Fitting an antibody to an archaeal winged helix domain

How do you hold a surface where a small greasy patch sits beside a crowd of charges? Nonpolar groups gain from being covered, while charged groups pay for the water they give up. That was the problem posed by our target, an ArnR1-like winged helix-turn-helix domain-containing protein from Archaea. All the structures and binding effects I describe came from computer prediction, and none from the bench.

Here was the target: MDEGFILANKFRRVIFDELVSGETDIKRIWKKNRMIPRVAQRIIDEFISGGIVEKKGNTYVFTEEGKKLVETIGK

And here was the starting antibody Fv: VH: QVQLVQSGAEVKKPGASVKVSCKAFGYTFTSHVIHWVRQAPGQGLEWVGWINPQLNVTNYAQKFQGRVTMTRDTSISTAYMELSRLRSDDTAVYYCARQAKFGSFLEIWGQGTMVTVSS VL: DIQMTQSPSSVSASVGDRVTIACRASESITDNLNWYQQRPGKAPQLLIYAADSLQSGVPSRFSGSGSGTDFTLTINSLQPEDFATYYCQQYYRTPYTFGGGTKLEIK

Predicted starting complex, target first:
């Protein structure tokens, strides 16, 4: 999964930036940002299948590949 | 026991820089974002910014952009805030605080570091 | 930036009283509001997060309510140790601004 996939969609950017800010709970993220829950869940599932996010219990955290992508986008 | 321990008080002249440290104990340092908040004498709380120590990513209030730098050293579980080009209205107590994992609320606070800027 | 307005700026009350402190956001923040207590000479302490959720270890006499732009902190049966300054903080969007504070003085 590359930076272009995230940057091309405003809702992907929102979820990505929330995870970077230390939010780990997708329900808190969609409530905060007034997103439709199903849309937010689909995006987090895309990040998981793309290998940049993994689920740890009830939280979502960056993988090693995800951390590299954070670094790239932050440039 | 979870706690944040900050470096000691600093007295600086205008134009100088100050670097405040915040050492974490009792938890995995990289698993929580660290915020910096300041309080001028007799005044309210002012948010300065945060650092995500896992990602080494920062976010600063625009008021401090260009003068503040937040860093960390994960090998000693320590966060830092450096403020440059100090002026008298930067005189304040500077706090570090640990963000909760399930929201941007500040559940654990350091004891504060007084920074005094005087001619 | 989201402006947070607290009222009153100070209040004087007796032990056993009920005290209500208001916080207003300049735009909707949904429920993304924290309340902190700061005793004189001490660091702030979290009381309430998500507008109405009580932090672990905080006495049940503290409660929070509100959503959108208007929020309240209520202290039932005021105790001597509640003498402090209280701050609201929004965490909807950076910068995560604080209200100006409410100083609670015990008569």
């Amino acid at each position: 999964m590359d930076e272009g996939f995230i940057l091309a969609n405003k809702f992907r950017r929102v979820i990505f930036d929330e995870l970077v800010s230390g939010e780990t709970d997708i329900k808190r993220i969609w409530k905060k940002n007034r997103m439709i829950p199903r849309v937010a869940q689909r995006i987090i599932d895309e990040f998981i299948s793309g290998g940049i996010v993994e689920k740890k219990g009830n939280t979502y955290v960056f993988t090693e590949e995800g951390k590299k992508l954070v670094e790239t986008i932050g440039k | 026991q979870v706690q944040l321990v900050q470096s000691g008080a600093e007295v600086k002249k205008p134009g100088a820089s100050v670097k405040v440290s915040c050492k974490a104990f009792g938890y995995t340092f990289t698993s929580h974002v660290i915020h910096w908040v300041r309080q001028a004498p007799g005044q309210g709380l002012e948010w300065v910014g945060w650092i995500n120590p896992q990602l080494n990513v920062t976010n600063y209030a625009q008021k401090f952009q260009g003068r503040v730098t937040m860093t960390r050293d994960t090998s000693i579980s320590t966060a830092y805030m450096e403020l440059s080009r100090l002026r008298s209205d930067d005189t304040a107590v500077y706090y570090c605080a640990r963000q909760a994992k399930f929201g941007s609320f500040l559940e654990i606070w350091g004891q504060g570091t007084m920074v005094t800027v005087s001619s | 930036d989201i402006q947070m307005t607290q009222s009153p700026s100070s209040v004087s009350a007796s032990v056993g009283d009920r005290v209500t402190i208001a916080c207003r956001a300049s735009e909707s923040i949904t429920d993304n509001l924290n309340w902190y207590q700061q005793r004189p000479g001490k660091a702030p302490q979290l009381l309430i997060y998500a507008a109405d959720s009580l932090q672990s270890g905080v006495p049940s006499r503290f409660s929070g309510s509100g959503s959108g732009t208007d929020f309240t902190l209520t202290i039932n049966s005021l105790q001597p140790e509640d003498f402090a300054t209280y701050y609201c903080q929004q965490y909807y969007r950076t910068p995560y601004t604080f209200g100006g504070g409410t100083k609670l003085e015990i008569k």

Numbering ran sequentially along each chain, without an antibody scheme. Antibody residues carry the label heavy or light, and all others belong to the target.

At the start, the second heavy-chain binding loop covered V20, F62 and K67, while the third followed the stretch from S21 to T24. The light chain faced the basic residues R28, K31, K32 and R34. Each step was judged against the parent sequence, meaning the best design up to that point.

1. The light Y92W variant was predicted to be a far weaker binder than the parent sequence. The tyrosine had rested against K32, bonded to it through the backbone, and hydrogen-bonded to R34. With tryptophan, no reliable arrangement of the complex emerged, so I could only infer that the double ring was too bulky. The tyrosine stayed.

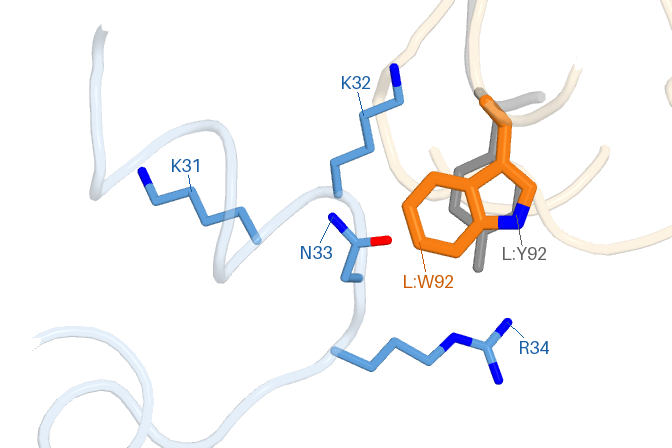
Light Y92W is shown with the old side chain in gray, the new one in orange, and target K31, K32, N33 and R34 in blue. Here and below, any dashes link polar atoms that lie close in one sampled model; a bond that most other predictions lack is treated as absent in the text.

2. Upon the heavy Q99G swap, the modelled complex formed far less readily. The glutamine, in the third heavy loop, had made a hydrogen bond to the backbone of S21, and the variant could not be placed with confidence. Glycine had no side chain to offer and may also have loosened the loop. The swap was dropped.

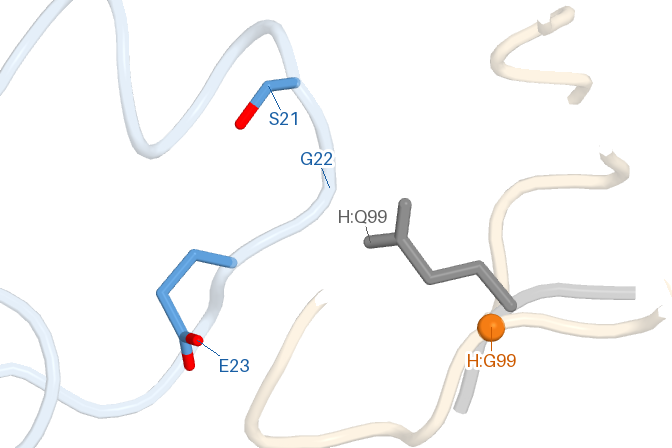
Heavy Q99G appears beside target S21, G22 and E23.

3. For the variant pairing heavy V33N with heavy L55Q, the computed strength of binding shrank sharply. The valine had only grazed S21 and G22, whereas the leucine had nestled against V20, F62 and K67. No trustworthy pose remained. A polar amide on that greasy patch was a plausible cause, but the two swaps could not be separated, and neither was kept.

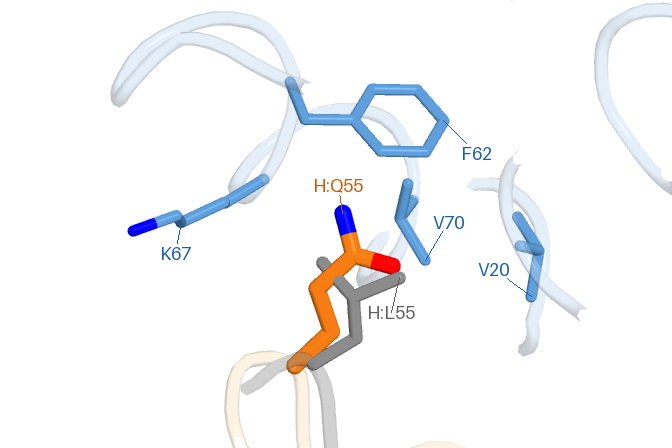
Heavy L55Q is laid onto the earlier design's pose, among target V20, F62, K67 and V70.

4. With light Y92D installed, the antibody was expected to be a roughly equivalent binder. Aspartate gave up the tyrosine's contacts and scarcely reached K32. Nearby, light N32 gained a hydrogen bond to the K32 backbone, and light Y91 settled against K32 while losing its bond to R28. The ring thus seemed dispensable, perhaps because its neighbours compensated. The parent sequence stood.

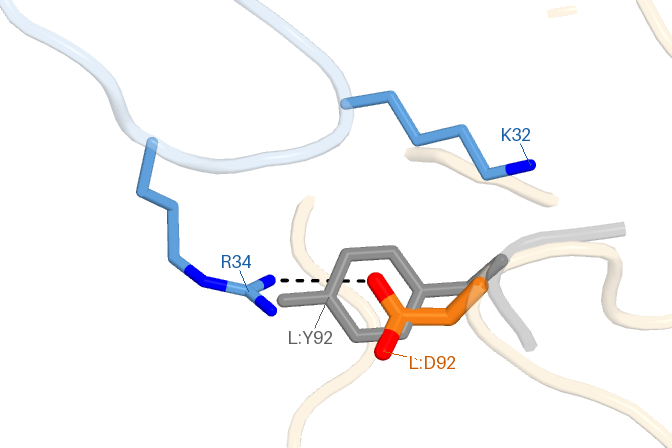
Light Y92D appears with target K32 and R34.

5. Heavy Q54F, by prediction, strongly favored complex formation. Glutamine in this second-loop position had leaned on K67 alone. Phenylalanine spread across F62, T63, E64 and K67 and added a backbone hydrogen bond to K67. Covering that surface with a flat, nonpolar ring apparently outweighed a new like-charge approach between K67 and heavy R72 in the framework. This variant became the parent sequence.

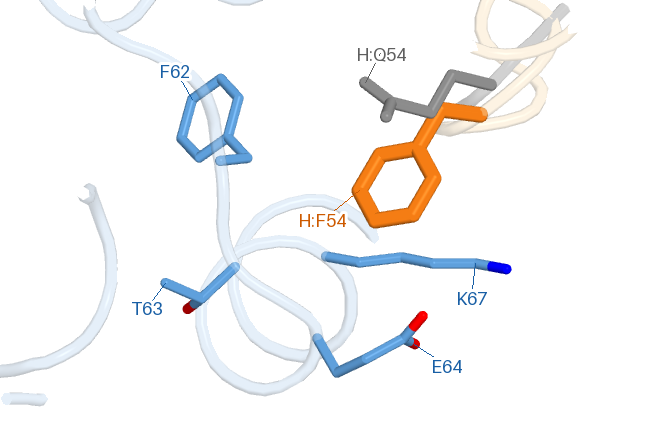
Heavy Q54F is drawn with target F62, T63, E64 and K67.

6. The variant carrying heavy N52S and light Y92W was computed to be a far weaker binder. The asparagine had hydrogen-bonded to the V20 backbone and the tyrosine had held K32, but the new complex was too uncertain to read. Since the tryptophan had been damaging alone in step 1, this said little about the shorter serine. Both were discarded.

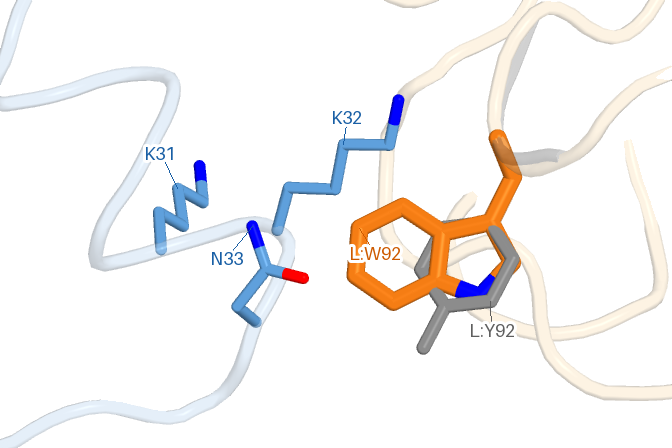
Light Y92W is laid onto the earlier design's pose, near target K31, K32 and N33.

7. Upon swapping in heavy L55I and light D31G, the predicted complex formed much less readily. Isoleucine kept the leucine's partners, V20, F62, K67 and V70, but glycine surrendered salt bridges to R28 and K31. Light N32 also let go of R28, which heavy F102 now engaged. Either the lost charge pairing or the differently branched side chain could have been responsible, and neither swap went forward.

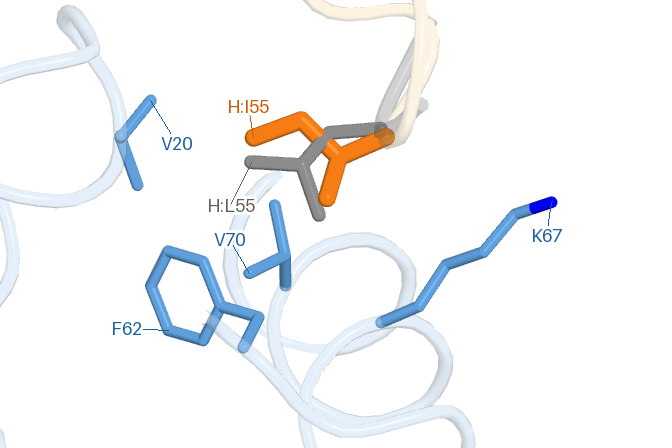
Heavy L55I sits among target V20, F62, K67 and V70.

8. For the light Y96I variant, the modelled strength of binding fell steeply. This third-loop tyrosine had merely brushed K32, and isoleucine made no lasting contact. Yet the antibody shifted on the target, and heavy F102 came away from D25. My inference was that the ring supported the shape of the binding site from within. It was retained.

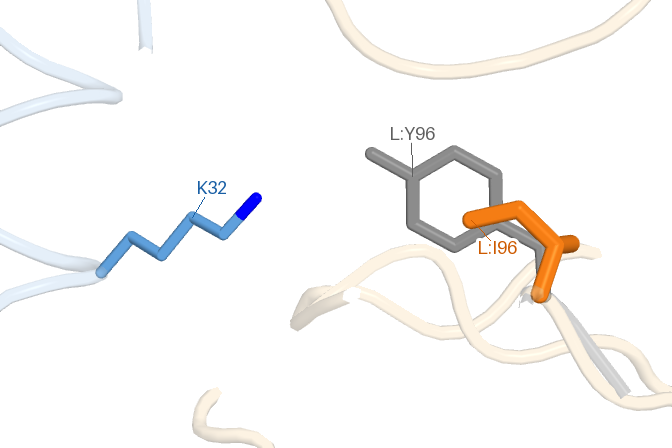
Light Y96I is shown near target K32.

9. With light N32D installed, the antibody was predicted to be a markedly inferior binder. In the first light loop, a hydrogen bond to R28 became a salt bridge, so the contacts did not explain the loss. Possibly the carboxylate paid more to shed its water than the arginine returned. The asparagine stayed.

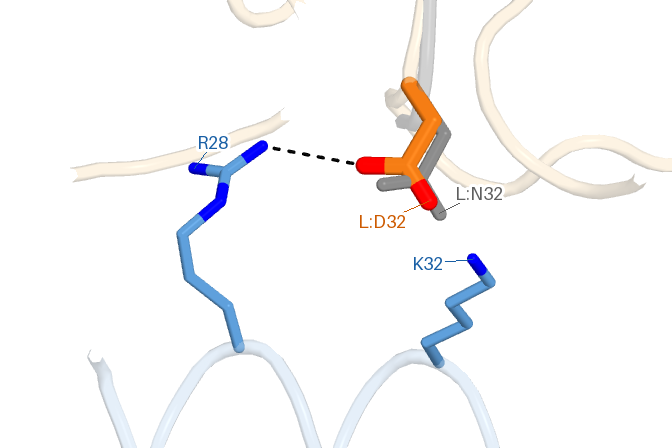
Light N32D appears with target R28 and K32.

10. Heavy F102Y together with heavy S104H favored complex formation in the model. Tyrosine lay against D25 and T59, as phenylalanine had. Histidine traded the serine's hydrogen bonds to E23 for packing on that residue and a hydrogen bond to S21. Meanwhile, light D31 and light N32 lost their links to R28. Neither third-loop swap could claim the gain alone, and both entered the parent sequence.

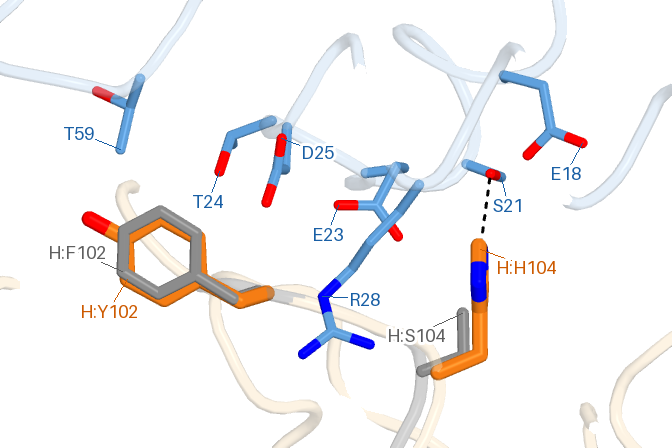
Heavy F102Y and heavy S104H are drawn with target residues including S21, E23, D25, R28 and T59.

11. The light Y92N variant was essentially no different from the parent sequence in predicted binding. Asparagine lost the packing and the backbone hydrogen bond at K32, keeping only a glancing touch. As with aspartate, a smaller polar residue was tolerated, which suggested that the tyrosine's contacts contributed little overall. The swap was not adopted.

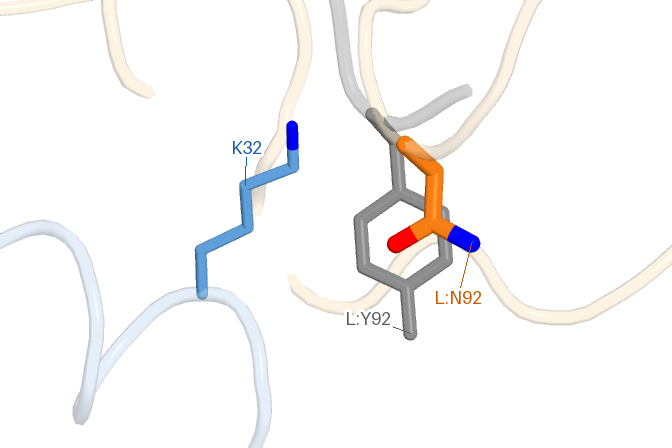
Light Y92N is shown beside target K32.

12. Upon the heavy Y102W swap, the computed complex formed far less readily. The tyrosine had lain against D25 and T59, while tryptophan lay against R28 instead. The larger ring probably did not fit the original space and was awkward to house elsewhere. Tyrosine kept its place.

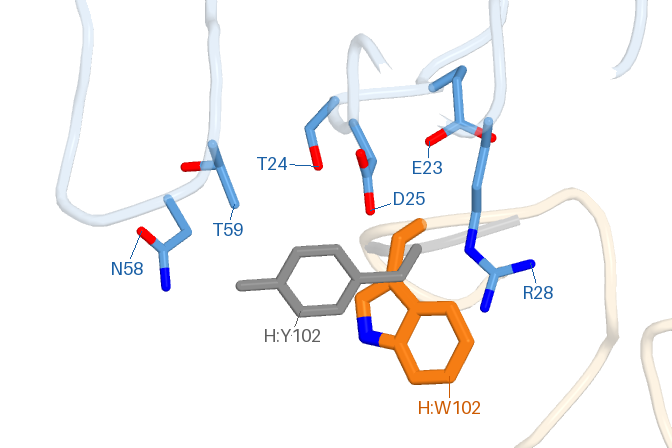
Heavy Y102W appears with target residues including D25, R28, N58 and T59.

13. For the heavy Y102E variant, the expected strength of binding persisted, more or less. Glutamate also abandoned D25 and T59, but made a backbone hydrogen bond to R28. So an aromatic ring was not required here, and bulk looked a likelier explanation for the tryptophan result than lost packing alone. The parent sequence was unchanged.

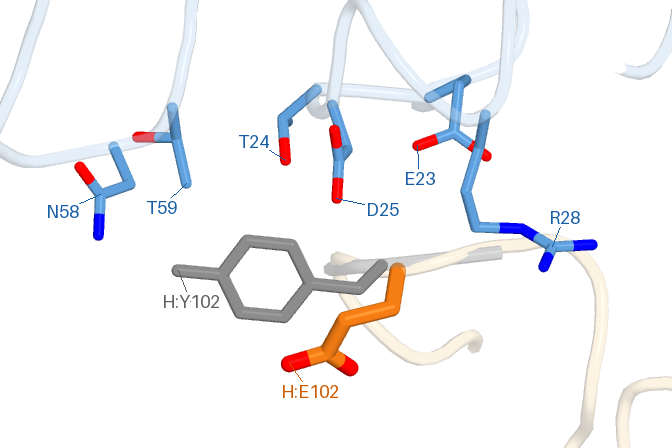
Heavy Y102E appears with target residues including D25, R28, N58 and T59.

14. With light S28D and light D31L installed, the antibody was modelled as a comparable binder. Where serine had hardly reached R34, the new aspartate formed a salt bridge with it. Leucine forfeited the bridge to K31 and found no stable partner, and heavy F54 slipped off T63. One charge pair may have replaced another along the first light loop. Neither swap was carried on.

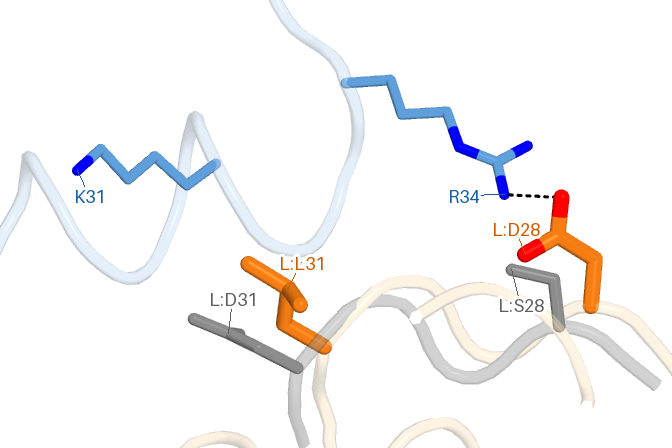
Light S28D and light D31L are drawn with target K31 and R34.

15. Heavy V57L was predicted to disfavor complex formation strongly. The valine had sat on V20, at the heart of the greasy patch, whereas the longer leucine contacted V70 instead. Being hydrophobic was apparently not enough, and the compact shape of valine seemed to matter. It remained.

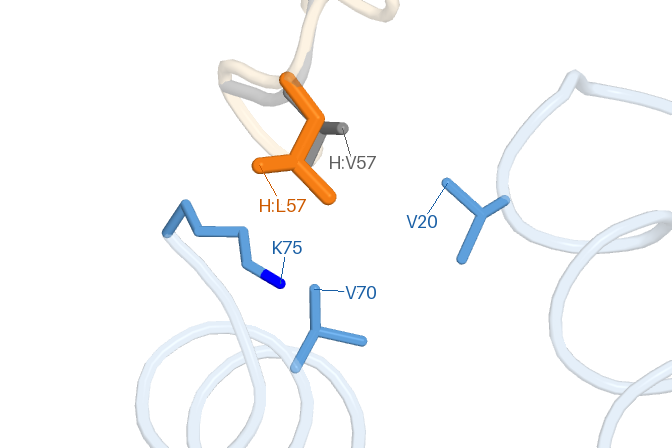
Heavy V57L is shown with target V20, V70 and K75.

16. The variant combining heavy Q99G and light D31S was, by computation, a much weaker binder. Glycine lost the bond to the S21 backbone, serine lost the salt bridge to K31, and heavy H104 no longer rested on E23. Given step 2, the glycine could have accounted for the drop, leaving the serine's share unknown. Both were set aside.

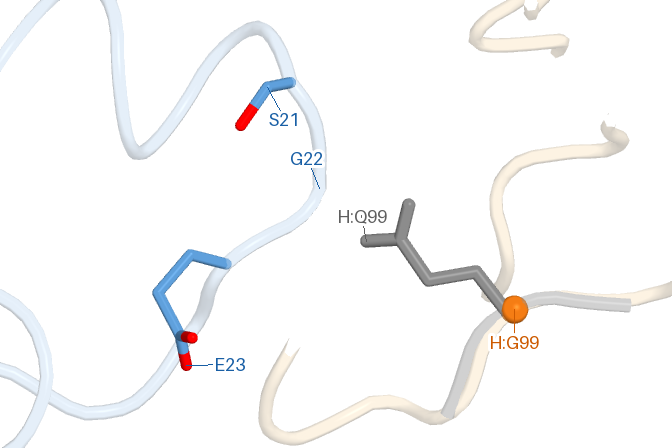
Heavy Q99G is drawn next to target S21, G22 and E23.

17. Upon the light Y91D swap, the predicted complex formed more readily. The contacts did not show why: the third-loop tyrosine's backbone hydrogen bond to K32 disappeared, aspartate only skimmed that lysine, and heavy H104 lost its packing on E23. Longer-range attraction between an acid and this basic face was one possibility. The swap joined the parent sequence.

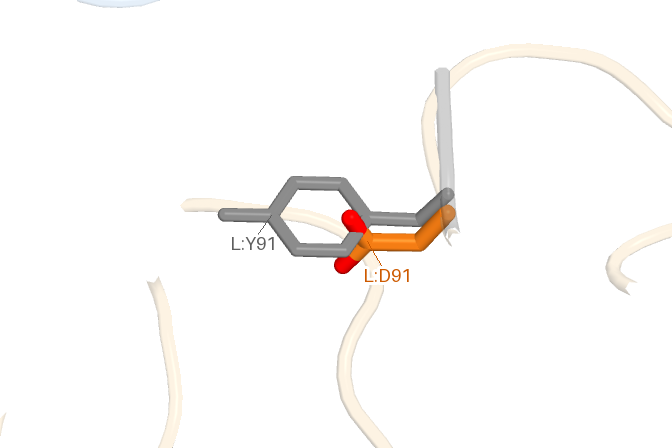
Light Y91D is shown alone, with no target residue close enough to be drawn.

18. For the light D91E variant, the modelled strength of binding held about level. Longer by a methylene, glutamate reached R28 and formed a salt bridge, while heavy H104 lost its packing on S21. Either acid served, which suggested that charge in this region mattered more than a particular pairing. The aspartate stayed.

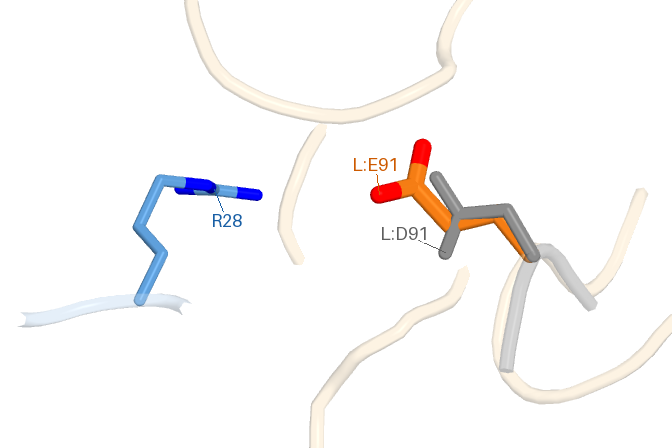
Light D91E appears with target R28.

The best design overall came from step 17 and carried heavy Q54F, heavy F102Y, heavy S104H and light Y91D. It was predicted to bind far better than the start, with a confidently modelled interface.

Here was its sequence: VH: QVQLVQSGAEVKKPGASVKVSCKAFGYTFTSHVIHWVRQAPGQGLEWVGWINPFLNVTNYAQKFQGRVTMTRDTSISTAYMELSRLRSDDTAVYYCARQAKYGHFLEIWGQGTMVTVSS VL: DIQMTQSPSSVSASVGDRVTIACRASESITDNLNWYQQRPGKAPQLLIYAADSLQSGVPSRFSGSGSGTDFTLTINSLQPEDFATYYCQQDYRTPYTFGGGTKLEIK

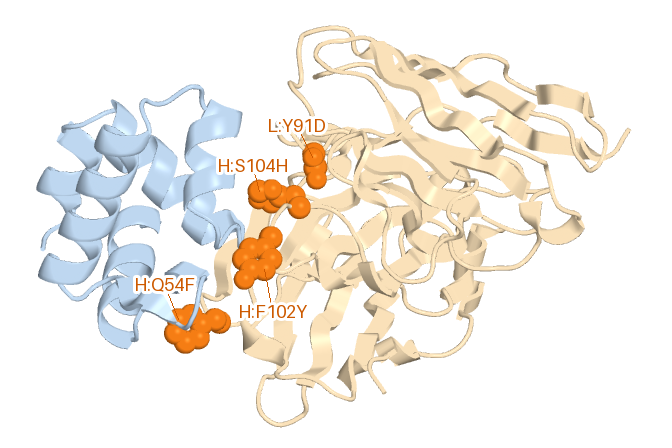
The whole final complex is shown with the target in pale blue, the binder in pale orange, and the side chains that differ from the start as orange spheres.

So what did this target want? The predictions favored close nonpolar cover around V20, F62 and K67, with phenylalanine at heavy 54 and compact valine at heavy 57. Heavy W50 and heavy L55 completed that cover, and heavy N52 bonded to the V20 backbone, though none of these three was tested alone. In the third heavy loop, the predictions favored keeping heavy Q99 on the S21 backbone, and preferred heavy Y102 and heavy H104 as a pair, with glutamate tolerated at heavy 102.

Against the basic face, they favored an acid at light 91, neutral asparagine at light 32 and the tyrosine ring at light 96, while light 92 accepted tyrosine or a smaller polar residue. An acid in the first light loop, at light 31 or perhaps light 28, looked worth keeping, on the evidence of paired swaps only. The things to avoid were tryptophan at light 92 or heavy 102, glycine at heavy 99, leucine at heavy 57, isoleucine at light 96 and aspartate at light 32. Even on so charged a surface, a new salt bridge was no guarantee of stronger predicted binding.